Side-chain changes in a minibinder against an Orbilia ACB domain-containing protein

Target, the ACB domain-containing protein from Orbilia: MPPTKPTPFTLATITAIKHLTPKIESNPDPLQSIRDSTSLYGLYMQATIGDYRRPFPTNPDIYERTAWLKWMSHKGMSQAEAQKQYVEMVSRLMAEYGVED

Starting minibinder, 80 residues: MNYEGLNLKQTKEKMDELLEIAKSPKFKVDEDREEIFSNVIDLAYIFGKNNPPKDSDEIFKYAEDIKEKIFDVIEEKKKQ

Computed backbone of the complex, before any changes:
């Protein structure tokens, strides 16, 4: 029987896009906002692509550079482990930002 | 960690200190890895947002080098 329901990783991605990311972007503490958004990005990229790879943007802004450093820090982590950690991070951030299921 | 107000030299020195922490026998690969990388990245971001593009580029390149060195230390410790 083909799977018709989203995996935990897919569900976490949908939840993050719809409910979590807007709260993170509205965080009045810009350092915390950047930490949370780039941490989600780093795990997402490790979970979907694996280890960081080229091409790198030619002239990235500091947000893009920070996001890439977060991704690079996961070098060697399996995609399955990154998916697990992404799910856990979304759950933790939802609690921190007051987003309830 | 409050890394606000550091100049280029001080920021590099803090990154060097983080590398030395990773080399320490007390550093626990599985427990401390996320924090050490987060601190390197925070240093780069905080300096980068407050300084001219030339210096920002320099500190992010330094952070990338430090990250690779920390990664190498972690991989060597895993061979224990």
């Amino acid at each position: 029987m083909p799977p018709t329901k989203p995996t935990p990783f897919t569900l976490a991605t949908i939840t993050a896009i719809k409910h979590l990311t807007p709260k993170i972007e509205s965080n009045p503490d810009p350092l915390q906002s950047i930490r949370d958004s780039t941490s989600l990005y780093g795990l997402y990229m490790q979970a979907t692509i694996g280890d960081y790879r080229r091409p790198f943007p030619t002239n990235p802004d500091i947000y893009e550079r920070t996001a890439w450093l977060k991704w690079m820090s996961h070098k060697g982590m399996s995609q399955a482990e990154a998916q697990k950690q992404y799910v856990e991070m979304v759950s933790r951030l939802m609690a921190e930002y007051g987003v309830e299921d | 960690m409050n890394y606000e107000g550091l100049n280029l030299k001080q920021t590099k020195e803090k990154m060097d200190e983080l590398l030395e922490i990773a080399k320490s026998p007390k550093f626990k690969v599985d427990e401390d890895r996320e924090e050490i990388f987060s601190n390197v990245i925070d240093l780069a971001y905080i300096f980068g947002k407050n300084n001219p593009p030339k210096d920002s580029d320099e500190i992010f390149k330094y952070a990338e080098d430090i990250k690779e060195k920390i990664f190498d230390v972690i991989e060597e410790k895993k061979k224990q």

The site was largely helical, with nonpolar target residues (Leu31, Ile34, Ile62, Leu69, Met72) lying among basic ones (Arg35, Arg65, Lys70, Lys75). The binder met it with helices 2 and 3. All structures and binding outcomes described here were estimated by computation, and none was measured. Each design was made from, and compared with, the best one so far, called the parent. Residues belong to the binder unless marked as the target's.

(1) D42M, in helix 2, was predicted to be helpful. Asp42 had formed a salt bridge with target Arg35, and Met42 packed against that residue instead. Elsewhere, Ile41 reached target Thr66, while Glu64 and Lys67 settled against target Leu69. The broader packing may have outweighed the lost charge pair. This design became the parent.

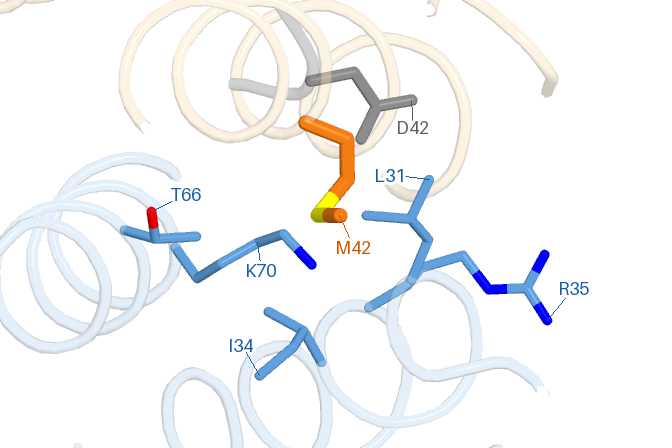
D42M near target Leu31 and Arg35, with the old side chain in gray, the new one in orange and target residues in blue. Here and below, any dashes link polar atoms that lie close in one sampled model; some don't hold up in repeat predictions, and the text doesn't count them.

(2) I41M, also in helix 2, was predicted to be very harmful. Ile41 had rested on target Thr66, Leu69 and Lys70, and methionine lost the leucine contact, although Met42 picked up target Leu31. A long, flexible side chain probably fitted this spot less well than compact, branched isoleucine.

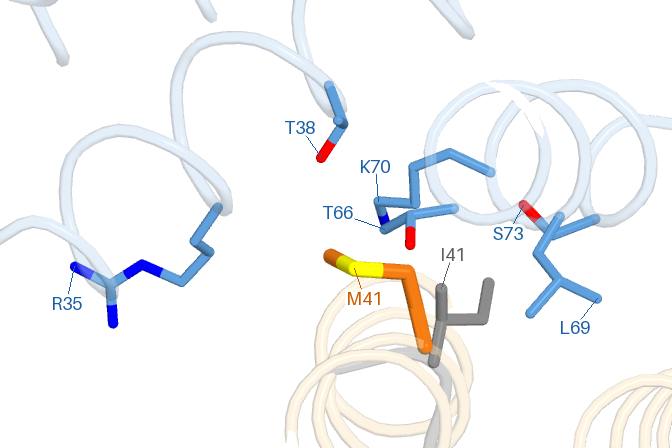
I41M among target Thr66, Leu69 and Lys70.

(3) For Y45F, in helix 2, the prediction was severe harm. Tyr45 had lain against target Leu31, Ile34, Ile62 and Thr66. The change removed only a hydroxyl group, yet the binder could no longer be placed reliably on the target, so there were no new contacts to explain the result.

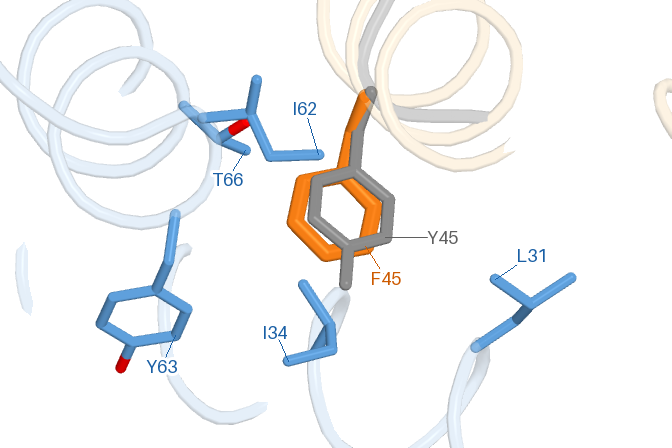
Y45F laid onto the parent's pose, with target Leu31, Ile34, Ile62 and Thr66.

(4) E64R, in helix 3, was computed to be strongly harmful. Glu64 had paired with target Arg65 and packed against target Leu69. Arg64 only grazed target Phe56 and Leu69, and Lys67 also lost its contact with that leucine. Replacing a salt bridge with neighbouring positive charges was the likely cause.

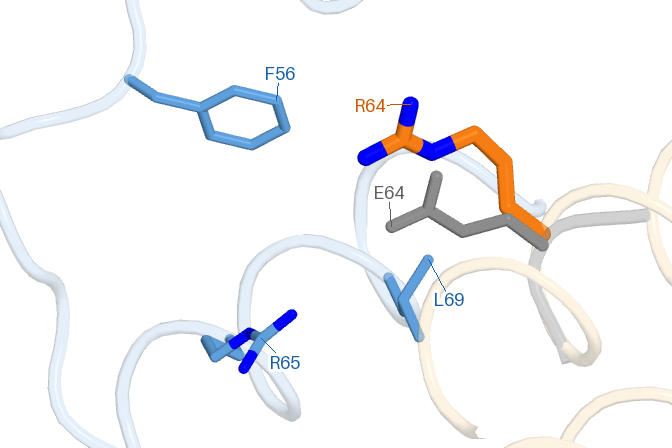
E64R beside target Phe56, Arg65 and Leu69.

(5) Y45W was predicted to do great harm. Whereas tyrosine had occupied the patch around target Leu31 and Ile62, the tryptophan design had no dependable bound arrangement. The larger indole ring may have been hard to accommodate, but no contacts were available to support that reading.

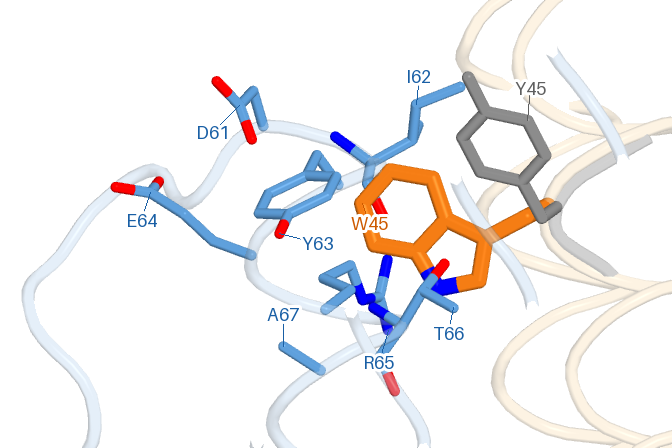
Y45W laid onto the parent's pose, with target Ile62, Tyr63 and Thr66.

(6) The helix 2 change R33D was also very harmful in the prediction. Arg33 had formed a hydrogen bond to the backbone of target Ser73, and with aspartate the binder's placement became uncertain. Aspartate is much shorter and cannot donate a hydrogen bond to a backbone carbonyl, which suggested that an anchor had been removed.

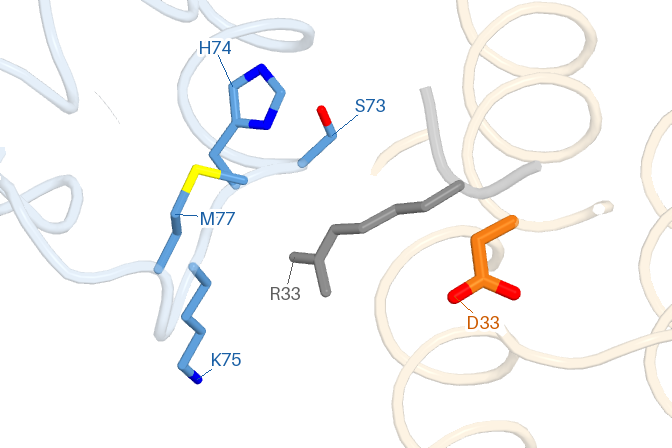
R33D near target Ser73, His74 and Lys75.

(7) K67Q, in helix 3, was predicted to be helpful. Lys67 had packed against target Leu69 and Met72, whereas Gln67 hydrogen-bonded to the backbone of target Leu69. Glu68 gained contact with target Met72, and Phe71 with target Met72 and Ser73, while Ile41 left target Thr66. A neutral amide plausibly suited this basic surface better than another positive charge. The new parent carried D42M and K67Q.

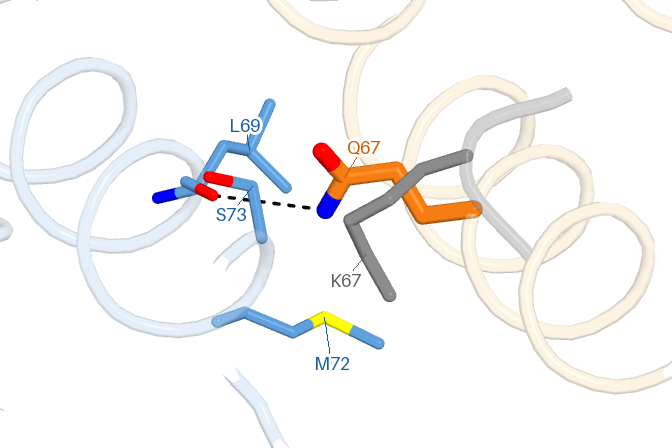
K67Q with target Leu69, Met72 and Ser73.

(8) Together, R33Y and E64K were predicted to be highly harmful. Arg33's hydrogen bonds to the backbone of target Ser73 and Lys75 gave way to tyrosine packing against target Arg54. Glu64, which in this parent paired with target Arg54 and touched target Leu69 and Met72, became a lysine without a lasting partner. The binder shifted, and Glu68 lost target Met72. Both positions had been sensitive before, so the harm could not be assigned to either change.

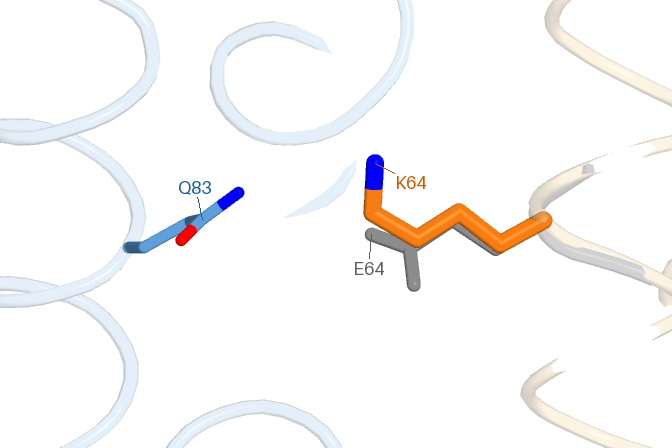
E64K near target Gln83, with the parent binder laid onto the new pose.

(9) F71N, in helix 3, was predicted to be harmless. Phe71 had covered target Met72, Ser73 and Lys75. Asn71 kept only the lysine contact, while Gln67 added packing against target Leu69. A large nonpolar ring thus seemed dispensable here. As with other neutral changes, the parent was retained.

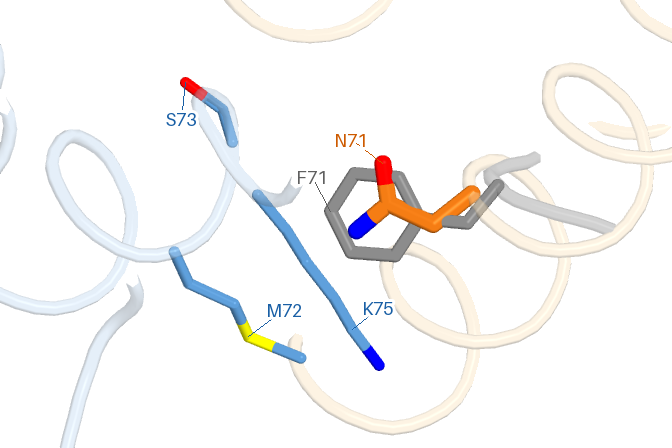
F71N beside target Met72, Ser73 and Lys75.

(10) F60Y, in helix 3, left predicted binding about the same. Tyr60 preserved the ring's contacts with target Ile62, Arg65 and Leu69, and added hydrogen bonds to target Thr66 and the backbone of target Ile62. Gln67 gained packing against target Leu69, but Tyr45 lost target Thr66. That loss, or the cost of taking a hydroxyl out of water, may have offset the new bonds.

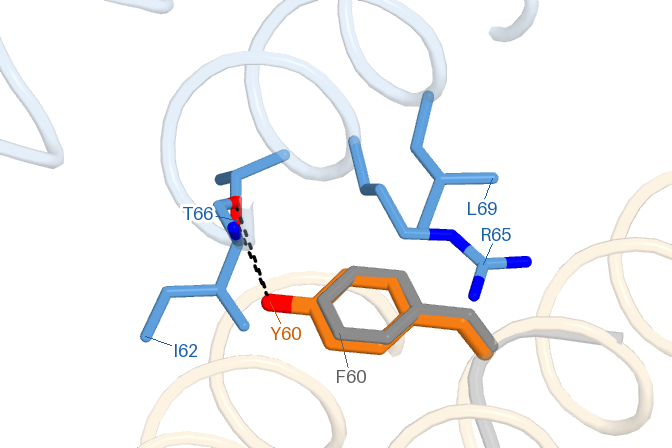
F60Y among target Ile62, Arg65, Thr66 and Leu69.

(11) The prediction for S56M, in helix 3, was neutral. Ser56 had scarcely reached target Ile62, and the longer methionine packed against it. The added nonpolar contact was perhaps too small to repay the ordering of a flexible side chain.

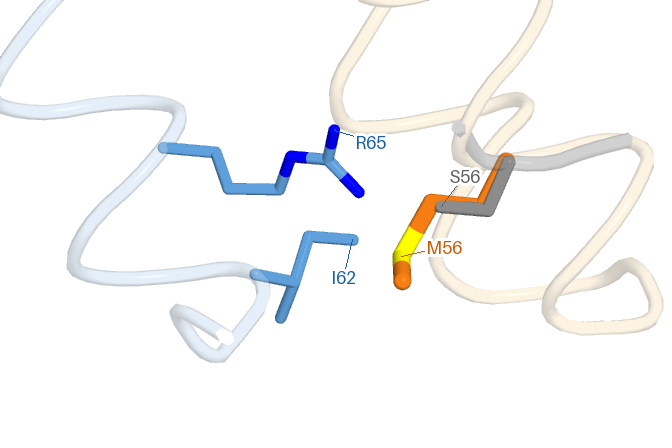
S56M near target Ile62 and Arg65.

(12) I41F was predicted to be very harmful. Ile41 had contacted target Leu69 and Lys70; the ring kept the lysine but left the leucine for target Arg35 and Thr66. Met42 lost target Arg35, and Glu68 lost target Met72. New packing of Ala63 and Gln67 against target Leu69, and a salt bridge from Glu64 to target Arg65, did not compensate. As with methionine, the side chain was probably too long for this spot.

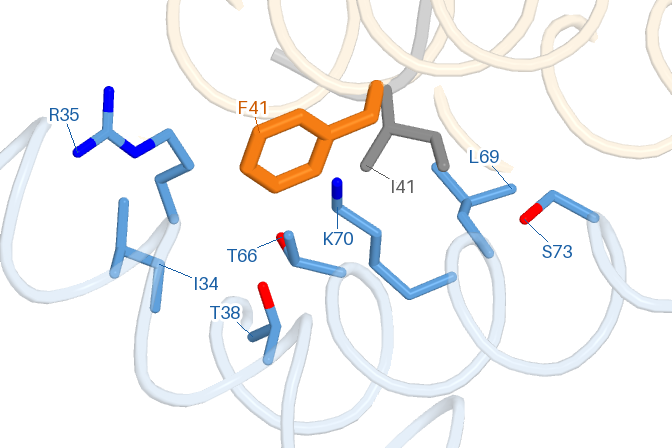
I41F among target Arg35, Thr66, Leu69 and Lys70.

(13) The combination of M42D and F71H was predicted to be helpful. Restoring Asp42 exchanged packing against target Leu31 and Arg35 for the original salt bridge to that arginine. His71 still lay against target Ser73 and Lys75, and hydrogen-bonded to the backbone of target Met72, which a phenyl ring cannot do. Ala63 gained target Leu69 and Gln67 bonded to the backbone of target Ser73, while Arg33 lost its bond to target Lys75. Methionine's earlier advantage at position 42 pointed toward histidine as the useful change, but neither was tested alone in this parent. Both were carried forward.

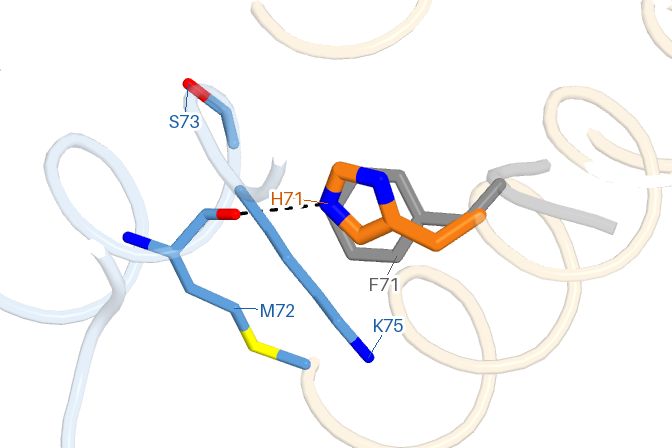
F71H with target Met72, Ser73 and Lys75.

(14) K61Q with H71W, both in helix 3, was computed to be harmful. Position 61 only brushed target Arg65 before and after. Trp71 kept target Lys75 but lost histidine's bond to target Met72 and its contact with target Ser73, and Gln67 lost its bond to that serine. These losses implicated tryptophan, although its effect was not isolated.

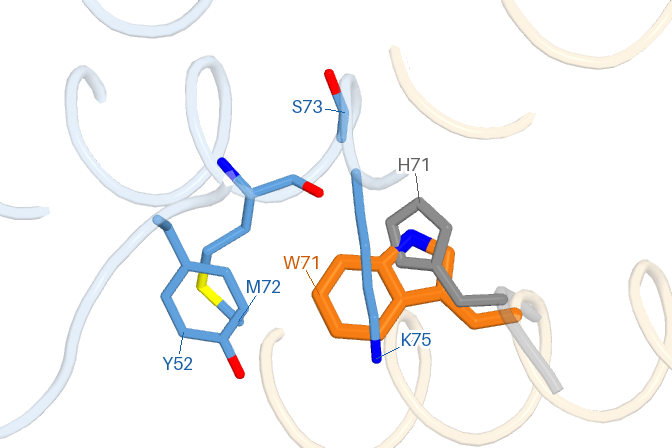
H71W near target Tyr52, Met72, Ser73 and Lys75.

(15) Y45F, repeated in the current parent, was predicted to be harmless. Phe45 kept tyrosine's packing partners and added target Tyr63. Lys49 reached target Pro30 and Ile62, and Phe60 reached target Thr66, while Gln67 lost its bond to target Ser73. Despite design 3, the hydroxyl was therefore not always required. The intervening changes may have made the interface more tolerant.

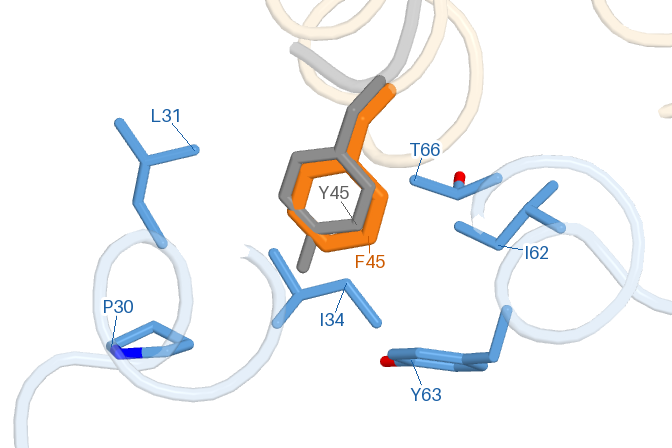
Y45F among target Leu31, Ile34, Ile62, Tyr63 and Thr66.

(16) E68I, in helix 3, made no appreciable difference to the prediction. Isoleucine maintained the contact with target Met72 but gave up the salt bridge to target Arg54. Ala63 also lost target Leu69, and Gln67 its bond to target Ser73. The charge pair apparently contributed little, or nonpolar packing made up for it.

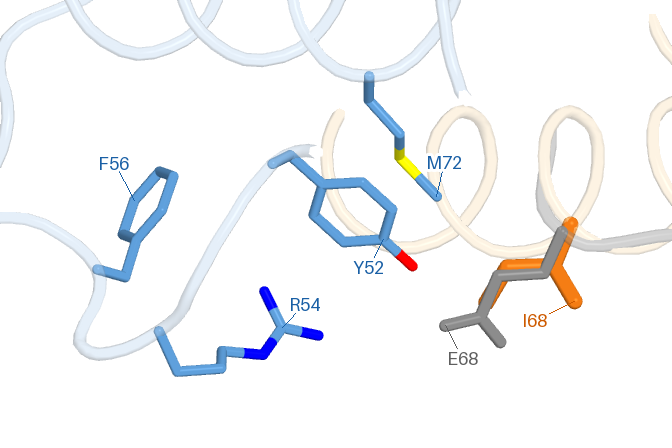
E68I beside target Tyr52, Arg54, Phe56 and Met72.

(17) I41D and Q67M were jointly predicted to be harmless. Asp41 kept isoleucine's contacts with target Leu69 and Lys70 and formed a salt bridge with the lysine. Met67 still packed against target Leu69 and Met72 but lacked glutamine's backbone hydrogen bonds. Elsewhere, Arg33 bonded to the backbone of target Lys75, Glu68 bonded to target Tyr52, and Phe60 touched target Thr66. Size may have mattered more than hydrophobicity at position 41, though a gain from one change could have hidden a loss from the other.

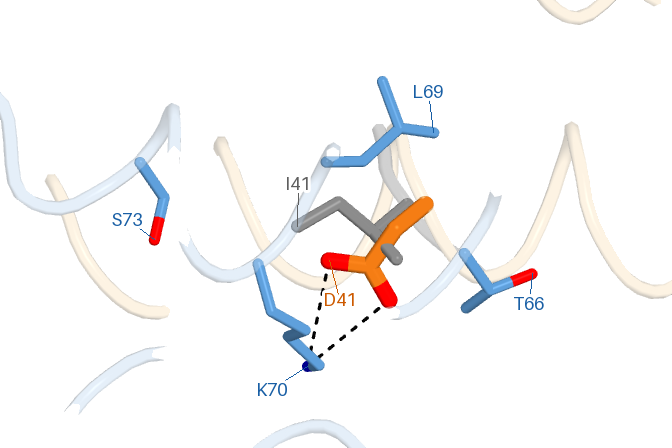
I41D with target Thr66, Leu69, Lys70 and Ser73.

(18) S38D, in helix 2, was computed to be neutral. Ser38 had made only marginal contact with target Lys70, and Asp38 formed a salt bridge to it, while Phe60 gained target Thr66. Charged groups give up favorable contact with water when they pair, which may explain the lack of benefit.

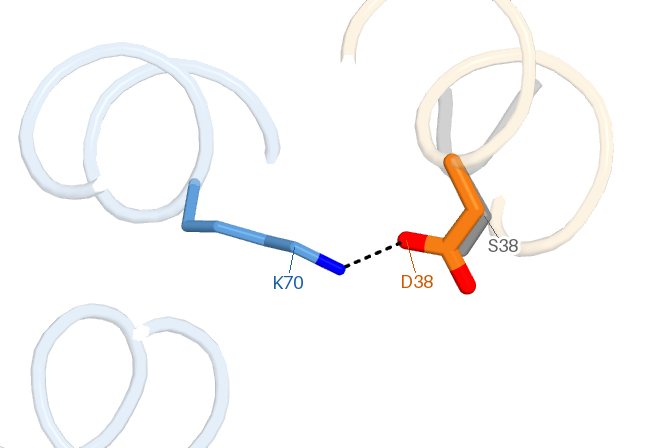
S38D beside target Lys70.

(19) D57N, in helix 3, was predicted to be harmless. The salt bridge from Asp57 to target Arg65 became a hydrogen bond from the similarly sized amide. A polar partner seemed sufficient here, even without a charge.

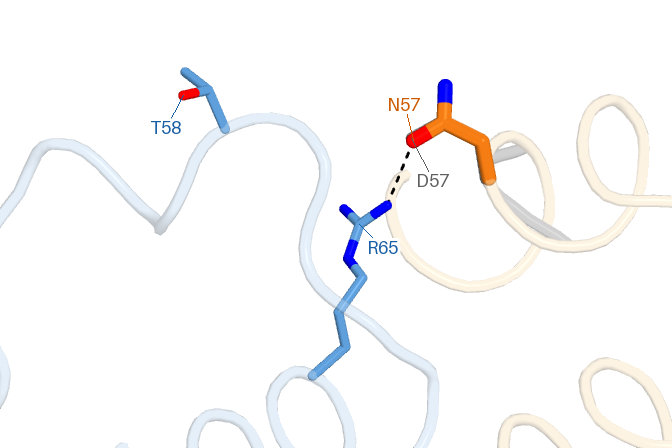
D57N near target Thr58 and Arg65.

Design 13 was the best overall and was predicted to bind far better than the start. Because position 42 had returned to aspartate, it differed from the start only by K67Q and F71H.

Final sequence: MNYEGLNLKQTKEKMDELLEIAKSPKFKVDEDREEIFSNVIDLAYIFGKNNPPKDSDEIFKYAEDIQEKIHDVIEEKKKQ

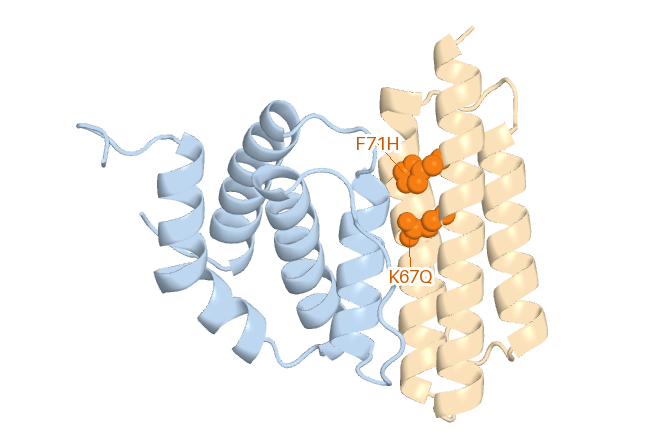
The final complex, with the target in pale blue, the binder in pale orange and the side chains that differ from the start as orange spheres.

Overall, the predictions favored a nonpolar center bordered by hydrogen bonds to the target's backbone. At the center, Tyr45 covered target Leu31, Ile34, Ile62 and Thr66, with phenylalanine tolerated in only one of two parents. Phenylalanine or tyrosine served at position 60, and position 41 suited a compact side chain touching target Leu69 and Lys70. At the border, Arg33, Gln67 and His71 bonded to the backbone of target Leu69, Met72 and Ser73, and acidic Glu64 complemented the target's arginines. Methionine and aspartate each appeared at position 42 in an improved design, while positions 38, 56, 57 and 68 accepted the alternatives tried. The predictions argued against methionine or phenylalanine at 41, tryptophan at 45 and probably at 71, a positive charge at 64, and replacement of Arg33.